# Interface mutations in an antibody Fv against an ACT domain-containing protein

Target, an ACT domain-containing protein from unclassified Chloroflexota: MAEVDDWITVAIIPPWGPNTIQRLWSKLNDAGIESSTYLDQETGRVLLRVHASEVRRAQEIAAQVGP

Starting Fv, with heavy (HC) and light (LC) chains each numbered sequentially: VH: EVQLVESGGGLVQPGGSLRLSCAASGFTVSRYIVHWVRQAPGKGLEWVGLINPRRDRRIYDPKFQDRATISADNSKNTAYLQMNSLRAEDTAVYYCARDGFIGIGYWGQGTLVTVSS VL: DIQMTQSPSSLSASVGDRVTITCRASRDISNYLNWYQQKPGKAPKVLIYYARYLMEGVPSRFSGSGSGTDYTLTISSLQPEDFATYYCLQSKSNPLTFGQGTKVEIK

In silico complex, binder last:
Amino acid sequence: MAEVDDWITVAIIPPWGPNTIQRLWSKLNDAGIESSTYLDQETGRVLLRVHASEVRRAQEIAAQVGP
Amino acid sequence: EVQLVESGGGLVQPGGSLRLSCAASGFTVSRYIVHWVRQAPGKGLEWVGLINPRRDRRIYDPKFQDRATISADNSKNTAYLQMNSLRAEDTAVYYCARDGFIGIGYWGQGTLVTVSS
Amino acid sequence: DIQMTQSPSSLSASVGDRVTITCRASRDISNYLNWYQQKPGKAPKVLIYYARYLMEGVPSRFSGSGSGTDYTLTISSLQPEDFATYYCLQSKSNPLTFGQGTKVEIK
């Protein structure tokens, strides 16, 4: 399994704000969900990603935080 | 509220050792990268290293690699810095800090270590 | 290791002045740069992360800019509480490295 195939984006700046994505990031950590921050060099967007196995849990948390 | 409180500083003789504690509240130490940073009196900030408990991984600035050990005790929600073979140049305020989304985020207030013969 | 060169080392300014501090990295750090403020006897506090995003509660007179190797912190109208030492930090690669700091003093 390739590392790239395992990572799913759950928040992007934009439309996430810089403060709301930080809150999501900390809530994912507090829930024990590993995350990866990725800069898309072509668009300049900042992506917050989780493993595919954690996407449902992460999306539930993201809905509570909101962009 | 995220807080980090360092302790264990004081006067140490050259060649001695120190073991500093970083008691955390408002977050679970085992779920965040924790950094150690020091600042010699009147000087700038110097990164010592980090622990990533999720990956069981420790990374140090090479100049400390052979004499520094960073660890954590999850039952006490506390991170530690052990340094051996201390010299006068190791005199500094030592900070622990929790990782931020990018870079270093929340800092403790620091604990002073003085290495003096 | 990535070396961070911060300038100036110190400056004197009056309340209301526009202040500019720069950091240059020895190679591309892709905006993995934070700015910190430290008042005497206190721990550093993060002002800006990822070169340009203000931390919550940081006044809008602070702004960050730059890309690649060259980064700038600007205070548009200096206030009495802004007299402090400012540091940049790169977090692109280990070891993490700080600039040497810029002390902003009252004139």
């Amino acid at each position: 399994m390739a590392e790239v195939d395992d990572w799913i984006t759950v928040a992007i700046i934009p439309p996430w704000g810089p403060n709301t994505i930080q809150r999501l990031w900390s809530k994912l950590n507090d829930a024990g969900i590993e995350s990866s921050t990725y800069l898309d060099q072509e668009t300049g967007r900042v992506l917050l990603r989780v493993h595919a196995s954690e996407v449902r849990r992460a999306q539930e948390i993201a809905a509570q935080v909101g962009p | 509220e995220v807080q980090l409180v360092e302790s264990g500083g004081g006067l140490v003789q050259p060649g001695g050792s120190l073991r500093l504690s970083c008691a955390a509240s408002g977050f679970t130490v085992s779920r965040y990268i924790v950094h150690w940073v020091r600042q010699a009196p009147g000087k700038g900030l110097e990164w010592v290293g980090l622990i990533n408990p999720r990956r069981d991984r420790r990374i140090y600035d090479p100049k400390f690699q052979d004499r520094a050990t960073i660890s954590a005790d999850n039952s006490k929600n506390t991170a530690y810095l052990q340094m051996n073979s201390l010299r006068a140049e190791d005199t500094a305020v030592y900070y622990c800090a929790r990782d931020g989304f990018i870079g270093i985020g929340y800092w403790g207030q620091g604990t002073l270590v003085t290495v003096s013969s | 290791d990535i070396q961070m060169t911060q300038s100036p080392s110190s400056l004197s300014a009056s309340v209301g002045d526009r202040v500019t501090i720069t950091c240059r990295a020895s190679r591309d750090i892709s905006n993995y740069l934070n700015w910190y403020q430290q008042k005497p006897g206190k721990a550093p506090k993060v002002l800006i992360y990822y070169a340009r995003y203000l931390m919550e509660g940081v006044p809008s007179r602070f702004s960050g800019s730059g890309s690649g190797t060259d980064y700038t912190l600007t205070i548009s109208s200096l206030q009495p509480e802004d007299f402090a030492t400012y540091y940049c930090l790169q977090s692109k690669s280990n070891p993490l490295t700080f600039g040497q700091g810029t002390k902003v003093e009252i004139k």

All structures and outcomes below were computed, not measured in a laboratory.

## The heavy-chain loops and neighboring light-chain sites

In round 1, HC Y32L+D99Y with LC R52N+M55I produced far looser predicted binding than the starting baseline. HC Y32 had lain against target W25, N29 and D30, hydrogen-bonding to D30 and the S26 backbone, which a leucine side chain cannot do. LC M55 had met target Q22, while HC D99 and LC R52 were marginal contacts. The variant could not be placed reliably, and no single mutation could be blamed.

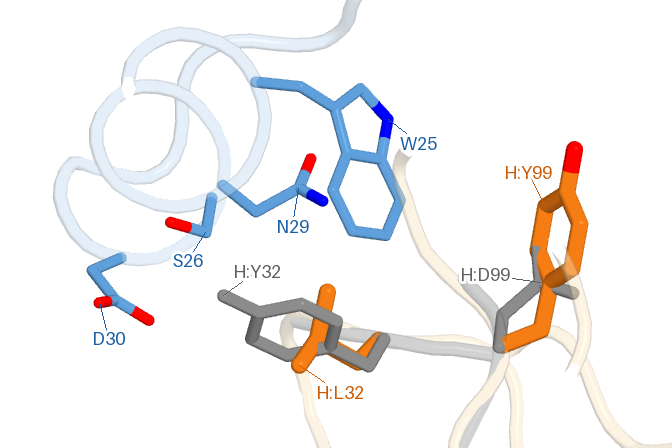
HC Y32L+D99Y overlaid on the baseline pose, with old side chains gray, new ones orange, and target W25, S26, N29 and D30 blue. Here and below, any dashes link polar atoms that lie close in one sampled model; the text follows the consensus of the predictions, so the two can differ.

Round 2 swapped in HC R31T+Y32H+R54Y with LC L54Y, and the Fv ended up a much weaker predicted binder. The original HC residues had covered target W25, N29, D30, G32 and E34, each hydrogen-bonding to the target backbone, whereas LC L54 only grazed target N19. Disrupting that polar network may explain why no dependable pose emerged.

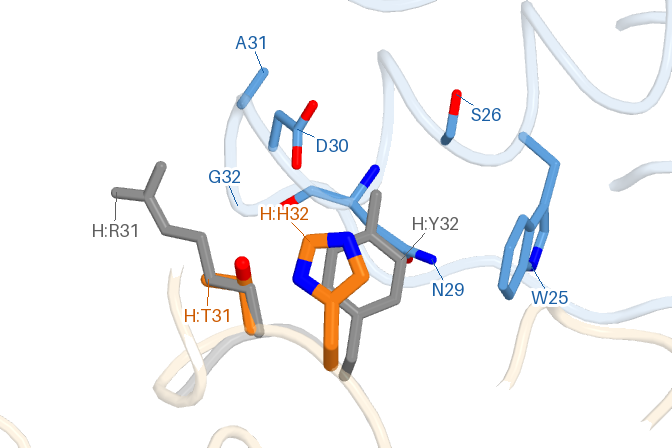
HC R31T+Y32H overlaid on the baseline pose near target W25, N29, D30 and G32.

In the round 3 model, HC R31N+G100S+F101Y with LC S30E bound less favorably than the baseline. HC F101 in CDR-H3 had occupied a largely hydrophobic patch of target I21, W25, T37 and V46, and HC R31 had bonded to the target D30 backbone. The other sites were peripheral. The new pose was uncertain, and the effects could not be separated.

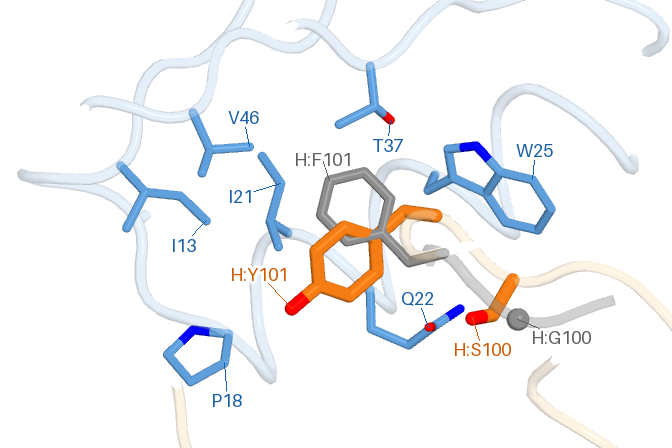
HC G100S+F101Y with target I21, Q22, W25, T37 and V46.

Round 4 assessed HC F101S alone, and the variant was predicted to bind far less strongly than the baseline. No convincing complex formed. Small, polar serine presumably could not replace the phenyl ring against target I21, W25, T37 and V46.

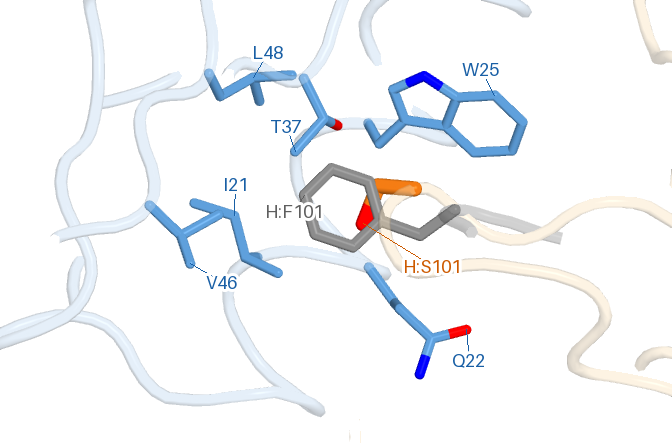
HC F101S with target I21, W25, T37 and V46.

## The light-chain tyrosines

In round 5, LC Y53H gave much looser predicted binding than the baseline. This CDR-L2 tyrosine had rested on target I13 and P18. The more polar histidine may have suited that nonpolar surface poorly, although there was no reliable pose to confirm it.

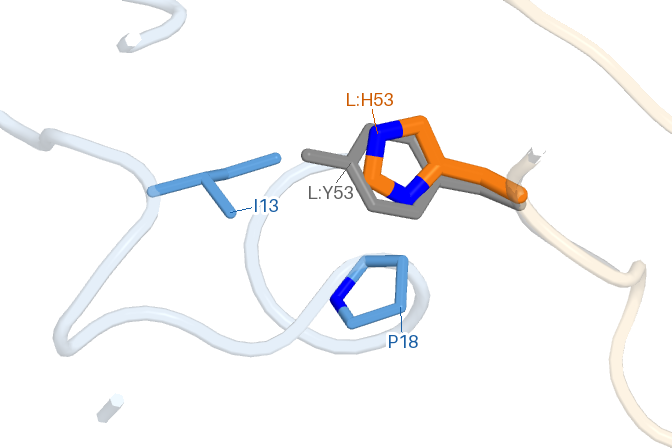
LC Y53H overlaid on the baseline pose beside target I13 and P18.

With LC Y32H swapped in for round 6, the Fv was predicted to bind about as well as the baseline. The CDR-L1 tyrosine had only brushed target T37 and L39, and histidine made no lasting contact, so there was apparently little to lose. The mutation was not kept.

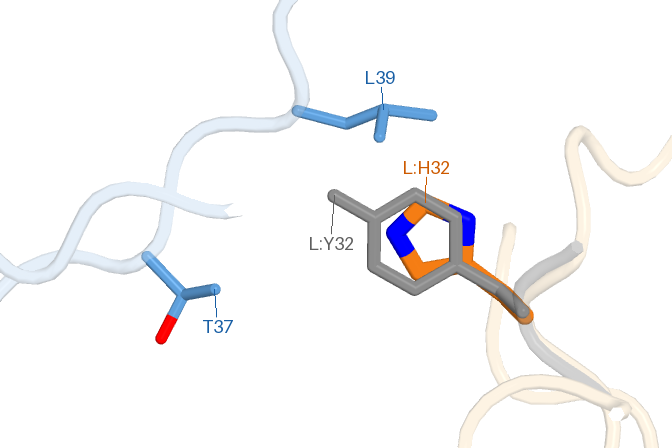
LC Y32H near target T37 and L39.

As modelled in round 7, HC R98S with LC Y49L+Y50D+Y53T bound far less favorably than the baseline. HC R98 had scarcely reached target W25, but the LC tyrosines had covered target I13, P18, L39 and V46. Removing their rings and placing a charge beside hydrophobic residues plausibly contributed to the lack of a settled pose.

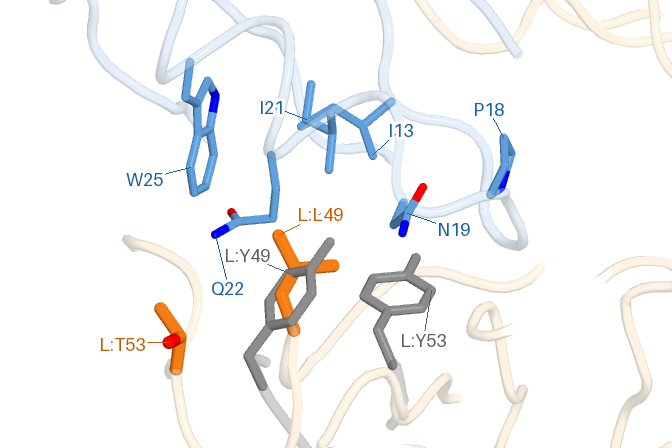
LC Y49L+Y53T with target I13, P18, N19 and Q22.

## CDR-H3 and the surrounding loops

Round 8 tested HC G100S alone, and the variant was predicted to bind more strongly, becoming the new baseline. Serine only skimmed target Q22 and W25, much as glycine had skimmed W25, but its neighbors shifted. HC D99 settled against target W25, while HC F101 gained contact with target P18 and a hydrogen bond from its own backbone to target Q22. HC F101 gave up packing against target T37 and V46, and HC I102 against T37. Replacing flexible glycine may have favored a loop shape better matched to the target helix.

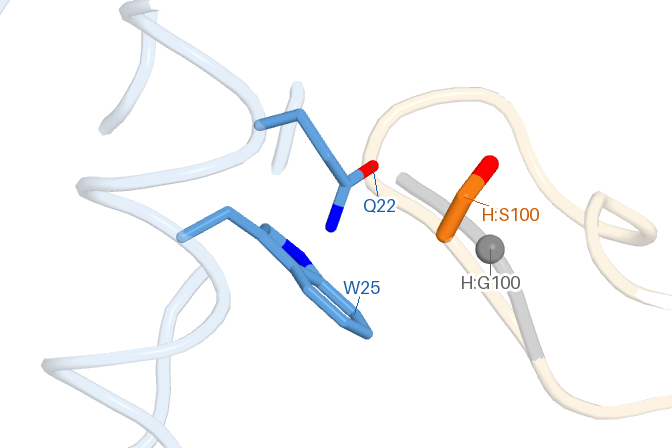
HC G100S beside target Q22 and W25.

In round 9, HC F101Y produced far looser predicted binding than this baseline. The phenylalanine had nestled among target P18, I21, Q22 and W25, and the tyrosine variant could not be positioned with confidence. The added hydroxyl probably lacked room or a hydrogen-bond partner, which may also have affected round 3.

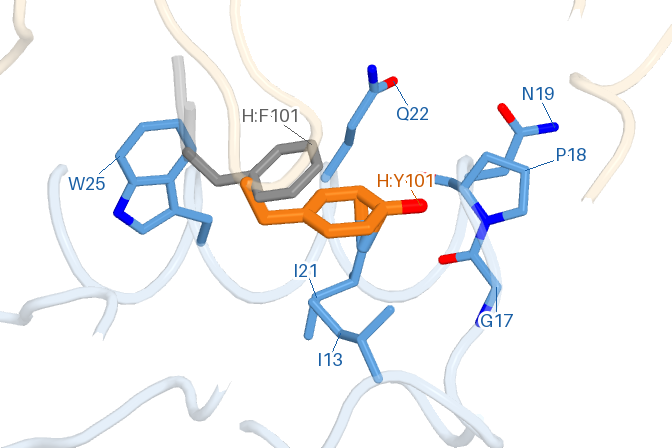
HC F101Y among target I13, P18, I21, Q22 and W25.

Round 10 introduced HC R31N+G105A with LC S30D+Y32W, leaving a much weaker predicted binder than the baseline. HC R31 had contacted target N29 and D30, LC S30 had bonded through its backbone to target Q41, and LC Y32 had by now engaged target L39. HC G105 had no regular partner. Without a trustworthy pose, the cause remained unresolved.

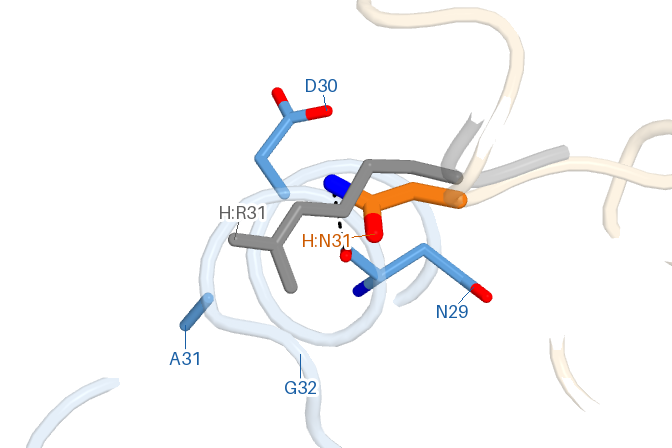
HC R31N near target N29, D30, A31 and G32.

In the complex computed for round 11, HC D99Y bound far less favorably than the baseline. Aspartate had lain against target W25, and the variant had no well-defined pose. A bulky ring may have crowded CDR-H3, consistent with round 1, which also contained this mutation.

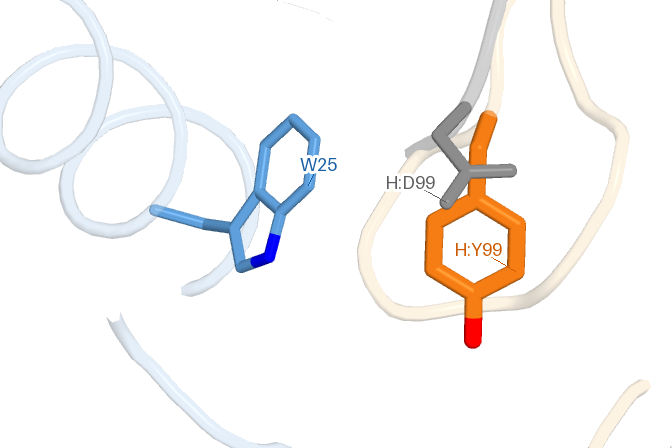
HC D99Y overlaid on the baseline pose beside target W25.

## CDR-H2 and the interface periphery

Round 12 examined HC R55Y, which was expected to bind much less strongly than the baseline. The CDR-H2 arginine had formed a salt bridge with target E34. Neutral tyrosine cannot supply that charge pairing, a likely reason the variant found no reliable placement.

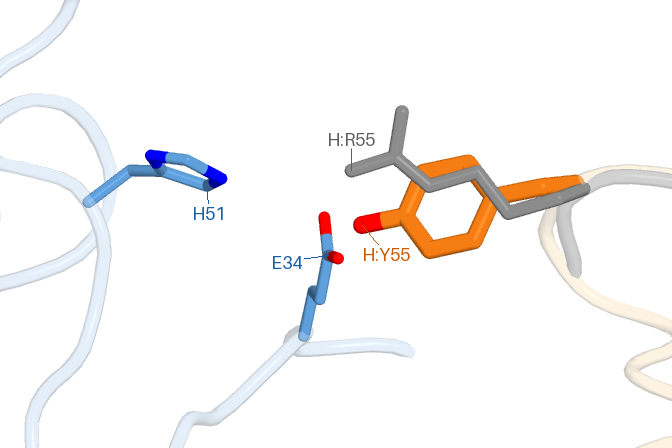
HC R55Y overlaid on the baseline pose near target E34 and H51.

In round 13, LC L96K yielded tighter predicted binding and joined HC G100S in the baseline. Neither leucine nor lysine at this CDR-L3 position made steady contact with the target, so the contacts did not explain the gain.

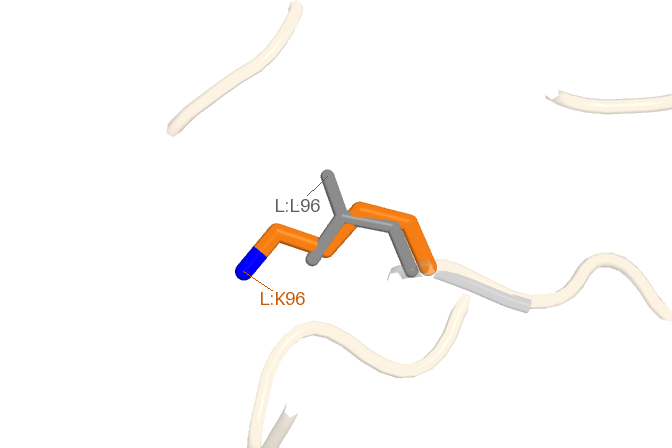
LC L96K, with no target residue close enough to draw.

Swapping in HC P53D for round 14 made the Fv a weaker predicted binder than the baseline. Neither residue engaged the target consistently, but adjacent HC R54 lost its hydrogen bond to the target G32 backbone, while HC R31 gained one to the target D30 backbone. Proline's rigidity may have helped hold CDR-H2 in position.

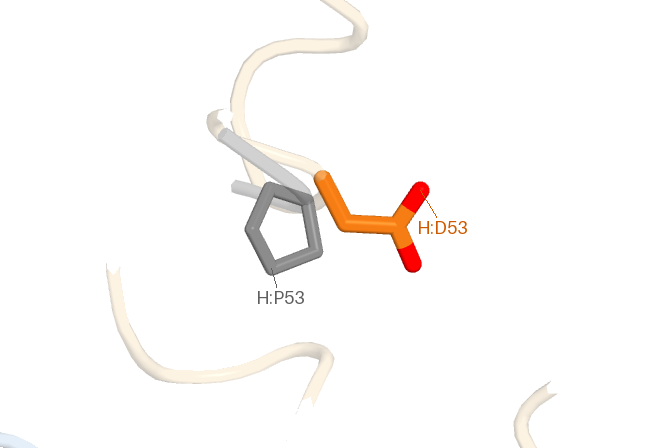
HC P53D, with no target residue within drawing range.

When modelled in round 15, HC R55L with LC S30A+N31R+Y49R bound far less favorably than the baseline. The set removed the charge that paired with target E34 and put arginine where the framework residue LC Y49 had covered target I13 and P18. LC S30 and N31 had bordered target Q41 and L39, respectively. The lost salt bridge and the charge on a nonpolar patch were both plausible causes, but the pose was undetermined.

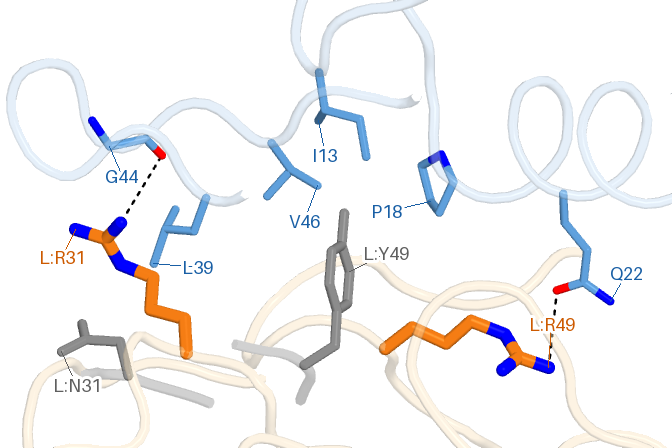
LC N31R+Y49R with target I13, P18, Q22, L39 and V46.

## Loops facing the target helix and strands

Round 16 assessed HC S100E, and the variant was predicted to bind far less strongly than the baseline. Glutamate packed against and hydrogen-bonded to target Q22, which serine had only grazed, and HC R31, Y32 and R98 also gained contacts. However, HC D99 lost its packing on target W25, and HC F101 lost both its packing on target P18 and its backbone bond to target T37. The seating of CDR-H3 seemed to matter more than the added polar contacts.

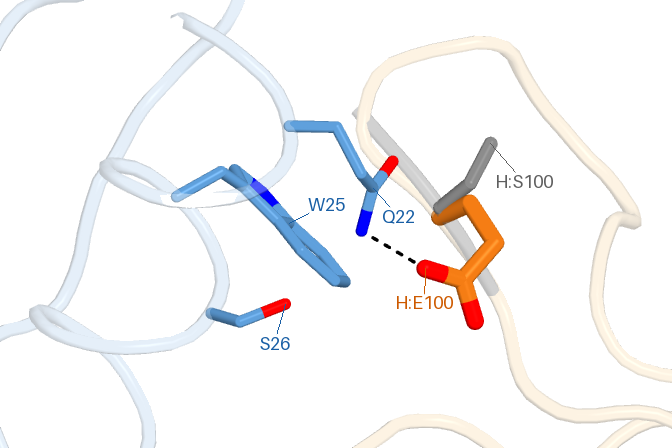
HC S100E beside target Q22, W25 and S26.

In round 17, LC L54S produced predicted binding roughly equivalent to the baseline and was not retained. Both residues made only glancing contact with target P18, suggesting that this CDR-L2 side chain contributed little.

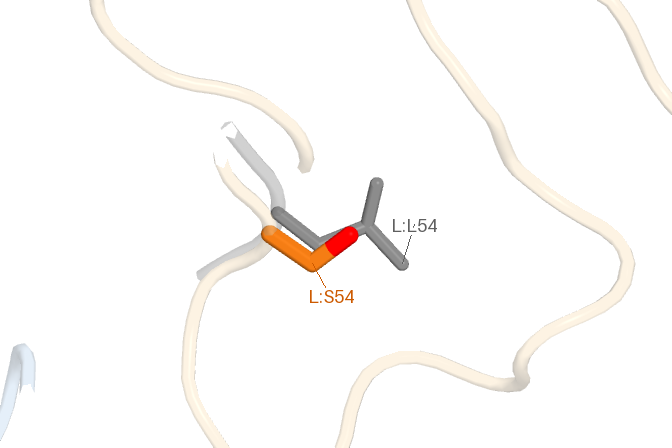
LC L54S, with no target residue near enough to show.

Round 18 swapped in HC R31N+N52D with LC N31Y+Y53L, and the Fv ended up a stronger predicted binder, replacing the baseline. LC Y31 lay against target L39 and Q41, where asparagine had merely brushed L39. LC L53 barely reached target V46, giving up the tyrosine's packing there and its bond to the target G44 backbone. HC N31 preserved contact with target N29, and HC position 52 still had no steady partner.

Elsewhere, LC Y50 gained a hydrogen bond to the target T37 backbone, LC S30 and Y32 lost theirs to target Q41 and L39, and HC R54 stopped packing against target E34. The new aromatic contact may have outweighed these losses, but no mutation was tested alone.

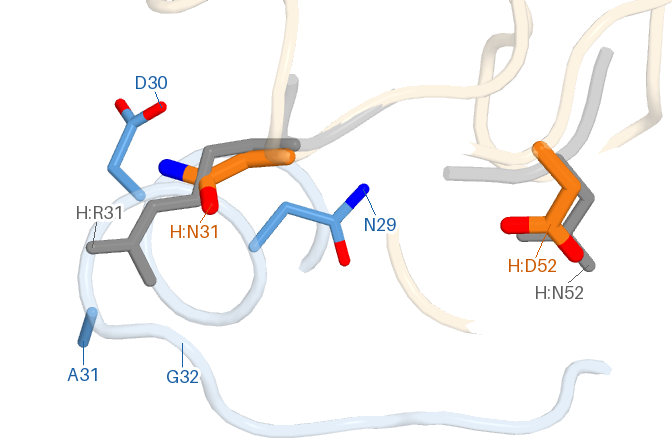
HC R31N+N52D with target N29, D30, A31 and G32.

## The complete interface

The best design came from round 18 and carried HC R31N+N52D+G100S with LC N31Y+Y53L+L96K. It was predicted to bind far better than the starting Fv, with moderate confidence in the modelled interface.

Final sequence: VH: EVQLVESGGGLVQPGGSLRLSCAASGFTVSNYIVHWVRQAPGKGLEWVGLIDPRRDRRIYDPKFQDRATISADNSKNTAYLQMNSLRAEDTAVYYCARDSFIGIGYWGQGTLVTVSS VL: DIQMTQSPSSLSASVGDRVTITCRASRDISYYLNWYQQKPGKAPKVLIYYARLLMEGVPSRFSGSGSGTDYTLTISSLQPEDFATYYCLQSKSNPKTFGQGTKVEIK

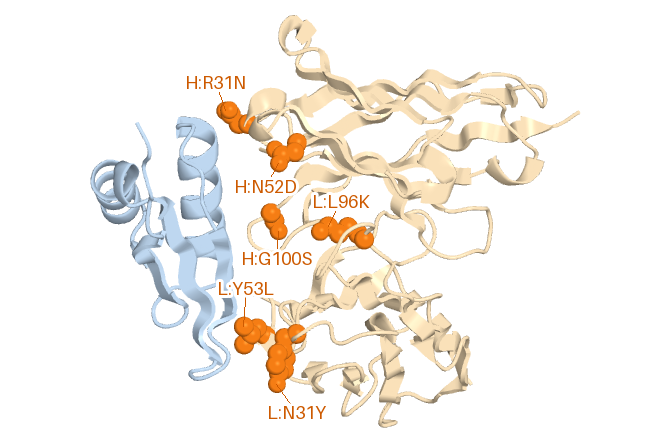
The final complex, with the target pale blue, the Fv pale orange and side chains that differ from the start as orange spheres.

The predictions favored phenylalanine at HC 101, seated among target I13, P18, I21, Q22 and W25, and tolerated neither serine nor tyrosine there. Beside it, they preferred serine to glycine or glutamate at HC 100, and aspartate to tyrosine at HC 99. The favored designs also kept polar anchors, with HC Y32 hydrogen-bonding to target S26 and D30 and the positive HC R55 pairing with target E34.

On the light chain, the predictions favored aromatic cover for the target's nonpolar surface, with LC Y49 on target P18, LC Y50 on target T37, L39 and V46, and LC Y31 on target L39 and Q41. LC 53 accepted leucine within a combination but not histidine alone, and lysine was preferred at LC 96 for no evident reason. Overall, they argued against replacing the tyrosines at LC 49 and 50 with charged residues, although this was tested only in combinations, and against removing HC P53, breaking the salt bridge, or adding contacts at the expense of the fit of CDR-H3.